The target was thioredoxin from Pancrustacea: MGAVRVINDDGQFHGEMSNAGTKLVVVDFTATWCGPCQRIAPVFEQLSVKYLNAVFLKVDVDKYAETAAGQGVSAMPTFIFYRNRTRLGLCQGADPSGLTHVRGFV

The starting binder was a nanobody, numbered sequentially along its chain: QVQLVESGGRLVQTGGSLRLSCAASGDTSSINSMGWFRQAPGKEREFVAAINRRVDLAYYADSVAGRFTISRDNAKNTVALQMNSLKPEDTAIYYCAALRIISSDSPYFYWGQGTQVTVSS

The predicted pose of the binder on its target:
């Protein structure tokens, strides 16, 4: 429990949102060829094992561009926080300090 | 099977603007996204910007967000990088890149030969 779940299709994204119930969902919108995205990925993994009552998802924006565009992704990486399918906030960039908001939302 | 040719690199002054273009040819139907990387002397190649070929999605490295804009012309199989508010640290060889994703496999990349951008103080 508490590991990052890599999205393999757009339907899975919606399924994860439905299955989360009232849990915080944190989504890492990332791209393989984005260096800053790869540098912060270990921090996101660390958070996923620290906050077991939250769901951590990873979405490749090149594979699932419709999902990313629907969420307004433009700067990379982008992390979006949800509860009950409602967007709570976001942070952008490879600065780990933005991800400390997980503590405040759980 | 995909060839990428960059153009537009030149010398510009700090604060100036420059537009790069990249034309793709060959088997382009399988390309998911196109983008730009750059490599400054003594540094590793770094991501700059990318745009999806089908969906209205463009994304940028933090260092260029707000200054650079990537666009596409699917009829011509081209992408362009509009670079505004240029700084000396933007000096680099700029490489066009194309990303091909085959289902569950690792992504495959095509690279252009690069175009030199020099920003003088």
């Amino acid at each position: 429990m508490g590991a990052v779940r890599v999205i393999n299709d757009d339907g899975q994204f919606h399924g994860e949102m439905s299955n989360a119930g009232t849990k915080l969902v944190v989504v890492d919108f990332t791209a393989t060829w984005c260096g800053p995205c790869q540098r912060i990925a270990p921090v996101f993994e660390q958070l996923s094992v620290k906050y077991l009552n939250a769901v951590f998802l990873k979405v490749d924006v090149d594979k699932y561009a419709e999902t990313a565009a629907g969420q307004g992704v433009s700067a990379m990486p982008t992390f979006i926080f949800y509860r009950n399918r409602t967007r709570l906030g976001l942070c952008q960039g490879a600065d780990p300090s933005g991800l400390t908001h997980v503590r405040g939302f759980v | 099977q995909v060839q990428l040719v960059e153009s537009g690199g030149r010398l510009v002054q700090t604060g100036g603007s420059l537009r790069l273009s990249c034309a793709a040819s060959g088997d382009t139907s399988s390309i998911n996204s196109m983008g730009w990387f750059r490599q400054a002397p003594g540094k590793e190649r770094e991501f700059v910007a990318a745009i999806n070929r089908r969906v209205d999605l463009a994304y940028y490295a933090d260092s260029v967000a707000g200054r650079f804009t990537i666009s596409r012309d699917n009829a011509k199989n081209t992408v362009a990088l509009q670079m505004n508010s240029l700084k000396p640290e933007d000096t680099a060889i700029y490489y066009c890149a194309a990303l091909r994703i085959i289902s569950s496999d690792s992504p495959y990349f095509y690279w252009g030969q690069g175009t030199q951008v020099t920003v003088s103080s």

All structures and binding effects described here were predicted by computation, and none is an experimental result.

The first variant had leucine in place of CDR2 Arg54, which lacked steady contacts, and, in CDR3, lysine in place of Ala97 and valine in place of Leu99. Both CDR3 residues had touched target Trp33, and Leu99 also target Asp62. Predicted affinity fell sharply. No reliable complex emerged, possibly because a long, charged lysine suited the tryptophan's surroundings poorly.

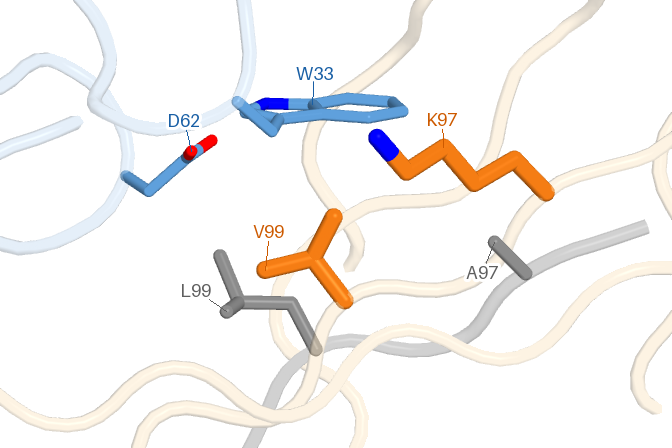
Lys97 and Val99 near target Trp33 and Asp62, with old side chains gray, new ones orange and target residues blue. In every panel, a dashed line is a polar contact in that particular model; the description keeps to bonds found in a majority of the models.

Tyrosine in place of Asn52 and methionine in place of Leu57 altered CDR2, alongside histidine in place of CDR3 Ala98, which grazed target Trp33. Asn52 had touched target Ala65, and Leu57 the nonpolar patch of Val61, Ala65, Ala68 and Ala69. The predicted loss was large. Without a dependable pose, no single cause could be identified.

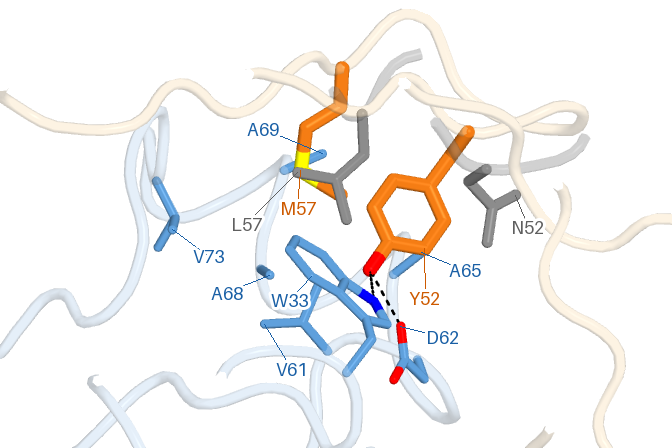
Tyr52 and Met57 near target Val61, Ala65, Ala68 and Ala69.

In CDR3, glutamate was tried in place of Pro107, which lay against target Thr32, with leucine in place of Phe109, which lay against target Trp33. Computed binding went up, and this variant became the reference for later mutations. Both contacts survived, and Glu107 added a hydrogen bond to Thr32, a plausible but unisolated source of the gain.

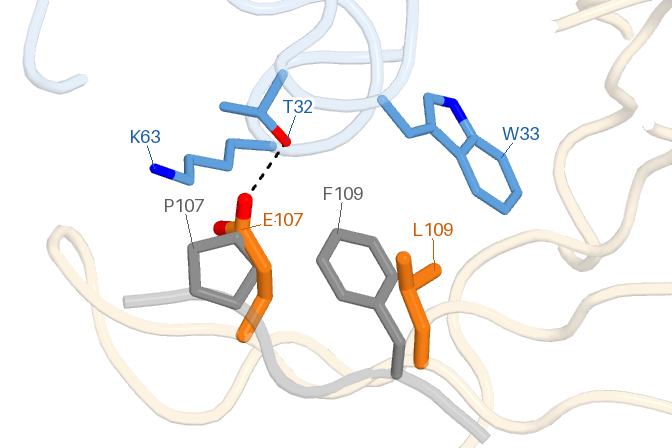
Glu107 and Leu109 beside target Thr32 and Trp33.

Another variant put tryptophan in place of Ser33 and tyrosine in place of Met34 in CDR1, with tyrosine in place of CDR2 Val55. Ser33 had touched target Trp33 and hydrogen-bonded to target Asp62, Met34 had brushed Trp33, and Val55 had met target Ala65 and Glu66. This was a far poorer predicted binder. It had no trustworthy pose, perhaps because the added rings crowded the interface.

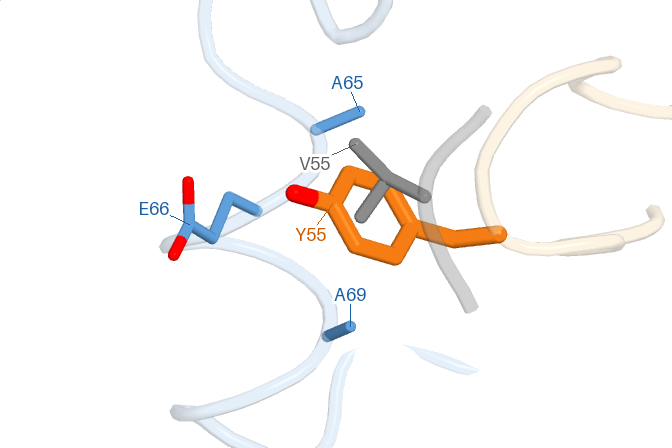
Tyr55 near target Ala65, Glu66 and Ala69.

Isoleucine in place of CDR2 Tyr59 was paired with asparagine in place of CDR3 Ser103, which skimmed target Lys63. Tyr59 had contacted target Ala31, Val61, Asp62, Ser74 and Met76, hydrogen-bonding to Trp33 and Asp62. Predicted affinity dropped steeply, and the pose became uncertain. Isoleucine could not supply the tyrosine's hydrogen bonds, which may have contributed.

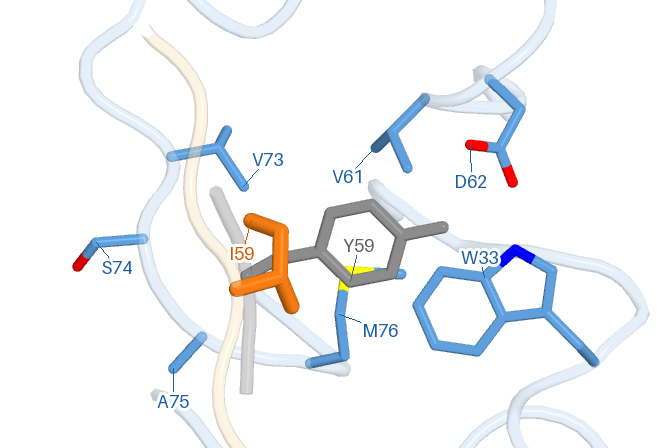
Ile59 near target Trp33, Asp62 and Met76.

Phenylalanine in place of Leu57, on the target's nonpolar patch, came with serine in place of Ala58, which lightly touched target Val73 and Ser74. Computed binding was essentially unchanged, and the reference stood. Phe57 kept the leucine's contacts and reached Val73, while Ser58 remained marginal. The patch apparently accommodated a ring without rewarding it.

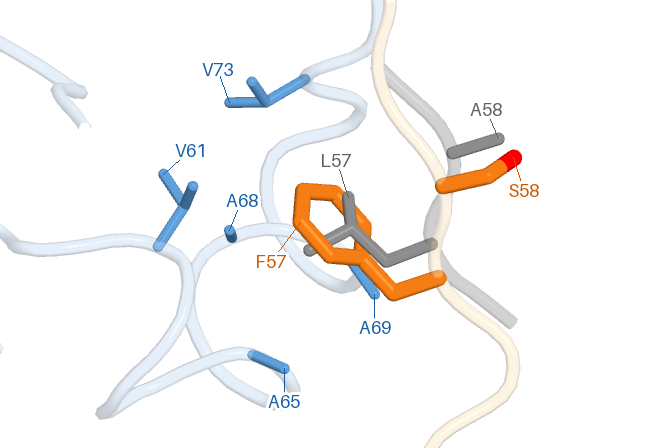
Phe57 and Ser58 near target Val61, Ala68, Ala69 and Val73.

Asparagine in place of Tyr59 changed only the residue that spanned target Trp33, Asp62 and Met76. It was expected to reduce affinity greatly. No convincing pose was found, suggesting that a short polar amide could not replace the ring in this partly nonpolar site.

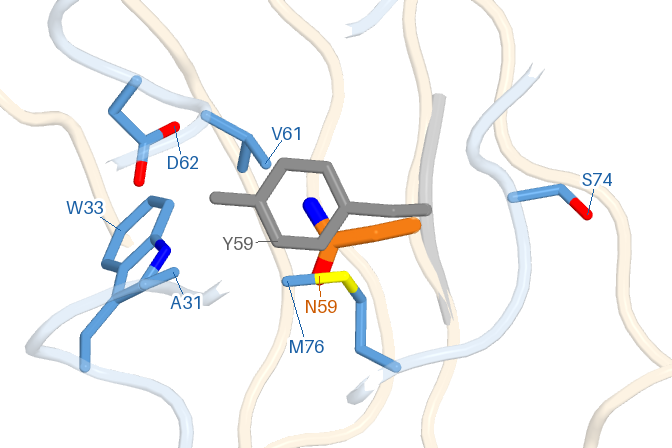
Asn59, laid onto the reference pose, near target Trp33, Asp62 and Met76.

With lysine in place of Ile101, CDR3 carried a charge where it had rested on target Asp62 and Lys63. The result was a predicted loss. Lys101 formed a salt bridge with target Asp60 but gave up the isoleucine's packing, and binder Ser104 lost its backbone hydrogen bond to Lys63. The ion pair apparently did not repay those losses.

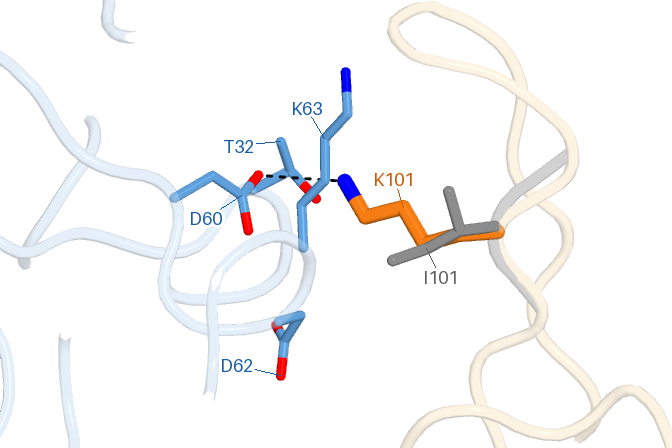
Lys101 near target Asp60, Asp62 and Lys63.

Valine in place of Leu57, on the nonpolar patch, accompanied valine in place of CDR3 Asp105, which grazed target Lys63. Computed binding went down. Val57 no longer reached target Ala65 or Ala68, Val105 made no lasting contact, and binder Tyr60 lost its backbone hydrogen bond to target Ser74. Valine may have been too short to cover the patch.

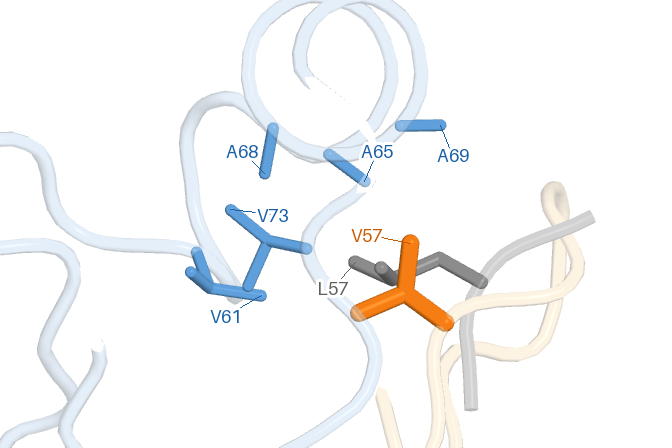
Val57 near target Val61, Ala65, Ala68 and Ala69.

A further variant combined asparagine in place of Ala58, tyrosine in place of Ser104 and methionine in place of Leu109. The old residues had, respectively, brushed target Val73 and Ser74, made a backbone hydrogen bond to Lys63, and touched Trp33. Predicted affinity fell. These contacts persisted and Tyr104 reached target Val6 and Asn8, although binder Asn52 left target Ala65. The contacts offered no clear explanation.

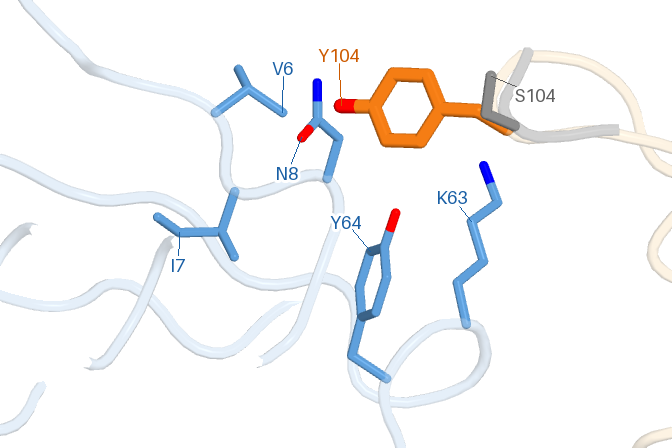
Tyr104 near target Val6, Asn8 and Lys63.

Glycine in place of Ser33, the partner of target Trp33 and Asp62, was combined with glutamate in place of Ser103, near target Lys63. This was a poorer predicted binder. Gly33 made only glancing contact with Trp33, and Glu103 found no stable partner. Removal of the serine's hydrogen-bonding hydroxyl was the likelier cause.

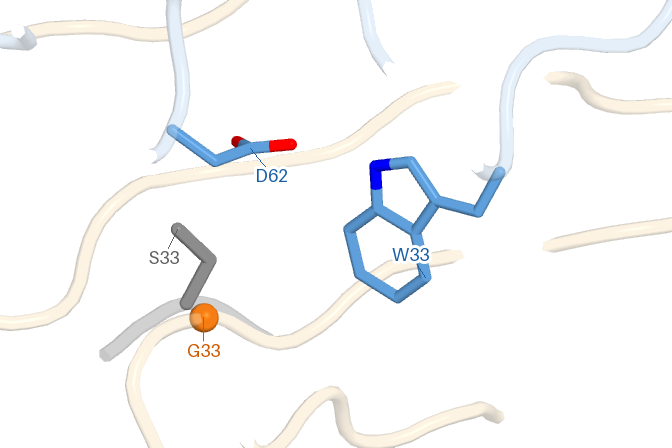
Gly33 near target Trp33 and Asp62.

Valine in place of Met34, at the edge of target Trp33, was joined by isoleucine in place of Leu57, on the nonpolar patch, and alanine in place of Tyr59, which had bonded to target Trp33 and Asp62. Predicted affinity rose, making this the reference. Val34 stayed peripheral, but Ile57 now lay on target Val61, Ala68 and the Val73 to Met76 loop, and Ala59 on Cys34 and Met76. Binder Ala58 made backbone hydrogen bonds to target Ser74 and Met76, while binder Asn32 bonded to the backbone of target Asp62. The small alanine probably let CDR2 settle differently, though the mutations could not be credited separately.

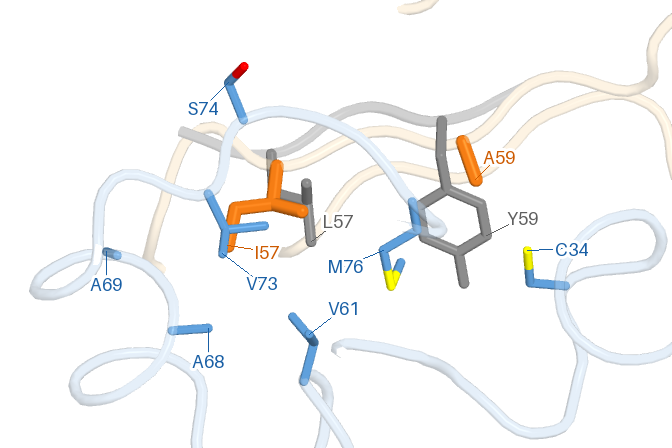
Ile57 and Ala59 near target Cys34, Val73 and Met76, with the earlier binder laid onto the variant's pose.

Alanine in place of CDR1 Gly35 and valine in place of CDR2 Ala50 enlarged residues that had, respectively, grazed and pressed against target Trp33. Computed binding went down sharply. Val50 met target Cys34 instead, and binder Ser33 and Phe37 lost their packing on Trp33, despite a new salt bridge from binder Glu107 to target Lys63. The extra bulk probably displaced the tryptophan from its pocket.

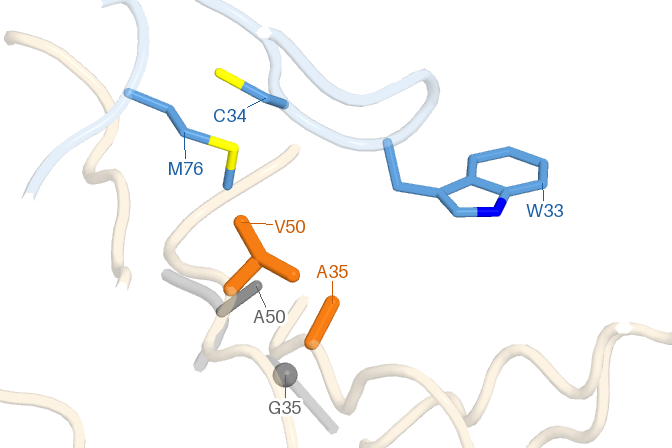
Ala35 and Val50 near target Trp33 and Cys34.

Proline in place of Ile57 came with glycine in place of both Ala58 and Ser104. Ile57 and Ala58 had held the target loop around Ser74, and Ser104 had bonded to target Lys63. A large predicted loss followed, with no credible pose. Proline's constraint beside glycine's flexibility may have disrupted the backbone pairing.

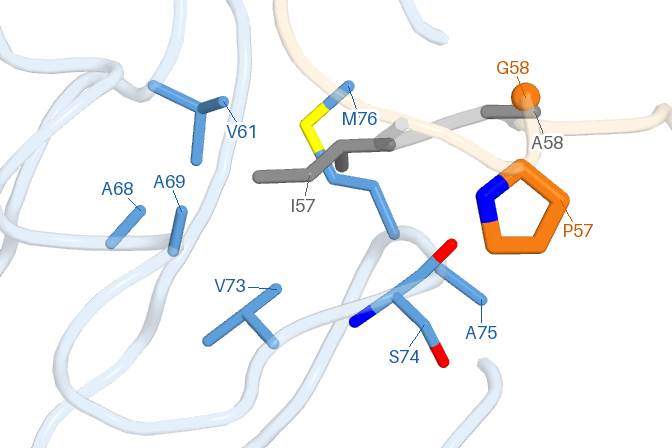
Pro57 and Gly58, laid onto the reference pose, near target Val73, Ser74 and Met76.

The next variant had alanine in place of Ser33, tyrosine in place of Ala59 and aspartate in place of Ser104. The old residues had engaged target Trp33 and Asp62, Cys34 and Met76, and Lys63, respectively. The combination was expected to reduce affinity. Tyr59 regained a hydrogen bond to target Asp62 and Asp104 kept the backbone bond, but Ala33 lost the serine's interactions and binder Phe47 left target Cys34 and Pro36. Either the missing hydroxyl or the returning ring could have been responsible.

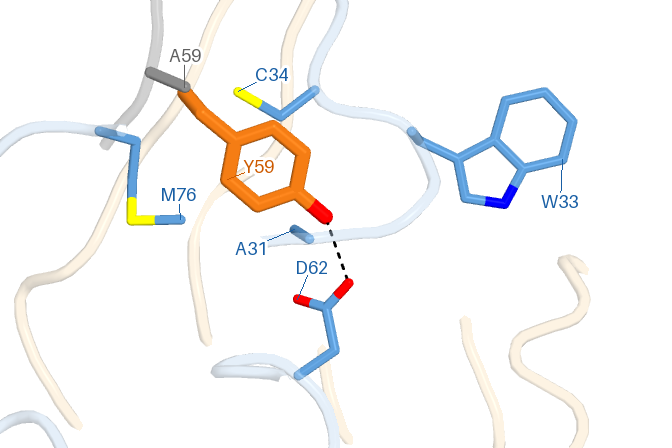
Tyr59 near target Trp33, Cys34, Asp62 and Met76.

Leucine in place of Ile57 restored the original residue between target Val61, Ala68 and the Ser74 loop. Predicted affinity fell steeply. Leu57 missed Ala68, and the binder lost the bonds from Ala58 to Ser74 and Glu107 to Thr32, along with Phe37's contact with Trp33. Leucine had served alongside Tyr59, but the arrangement with Ala59 seemed to depend on isoleucine's branching close to the backbone.

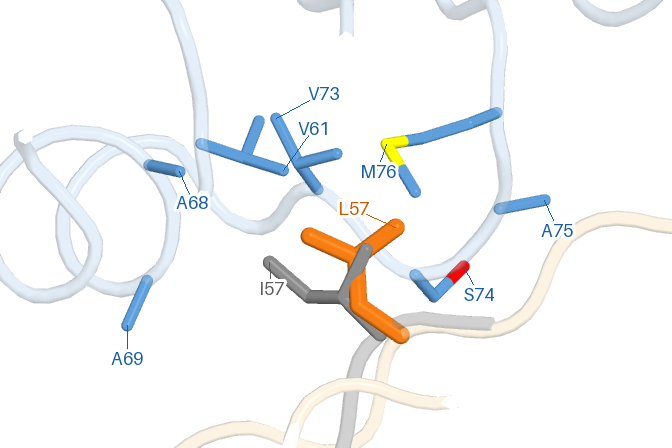
Leu57 near target Val61, Ala68 and Ser74.

Histidine in place of Ala58 changed a residue whose backbone paired with target Ser74 and Met76. It was expected to enhance affinity and was kept. His58 preserved that pairing, added a hydrogen bond to the Ser74 backbone and rested against target Ala75. Its polar ring probably reinforced an already aligned segment.

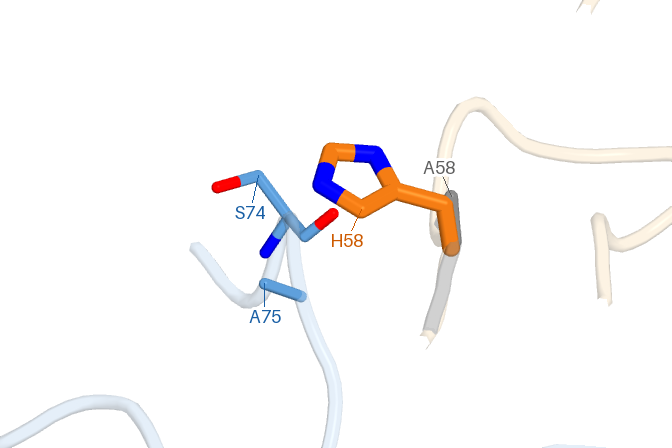
His58 beside target Ser74 and Ala75.

This variant was the best overall, a far better predicted binder than the start, with a confidently modelled interface. It carried Val34, Ile57, His58, Ala59, Glu107 and Leu109: QVQLVESGGRLVQTGGSLRLSCAASGDTSSINSVGWFRQAPGKEREFVAAINRRVDIHAYADSVAGRFTISRDNAKNTVALQMNSLKPEDTAIYYCAALRIISSDSEYLYWGQGTQVTVSS

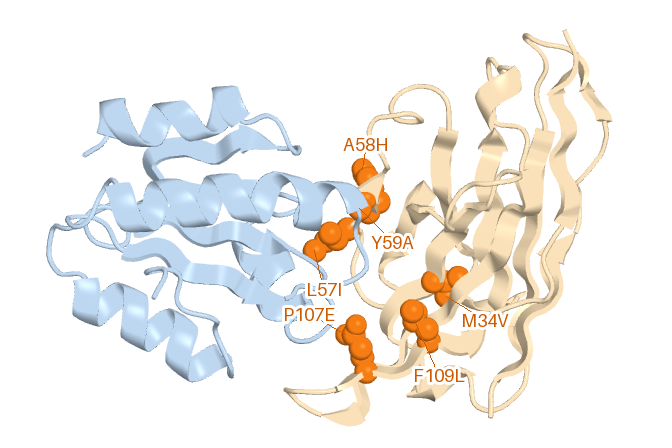
The final complex, with the target pale blue, the binder pale orange and side chains differing from the start as orange spheres.

The predictions favored a largely nonpolar pocket for target Trp33, formed by binder Phe37, Phe47, Leu99 and Leu109, with small residues at 35 and 50. Serine at binder position 33 both lined this pocket and hydrogen-bonded to target Asp62. Along the target's Val73 to Met76 loop, they favored a matched CDR2 set: branched, nonpolar Ile57, hydrogen-bonding His58 and small Ala59. In CDR3, they preferred isoleucine to lysine at 101 and retained Glu107 as a hydrogen-bond partner for target Thr32. Salt bridges from binder Arg54 to target Glu66 and binder Asp62 to target Arg39 completed the modelled interface, though their value was not isolated.

The predictions argued against crowding Trp33, removing the Ser33 hydroxyl, trading packing for a salt bridge, placing asparagine at 59, or putting leucine at 57 once Ala59 was present.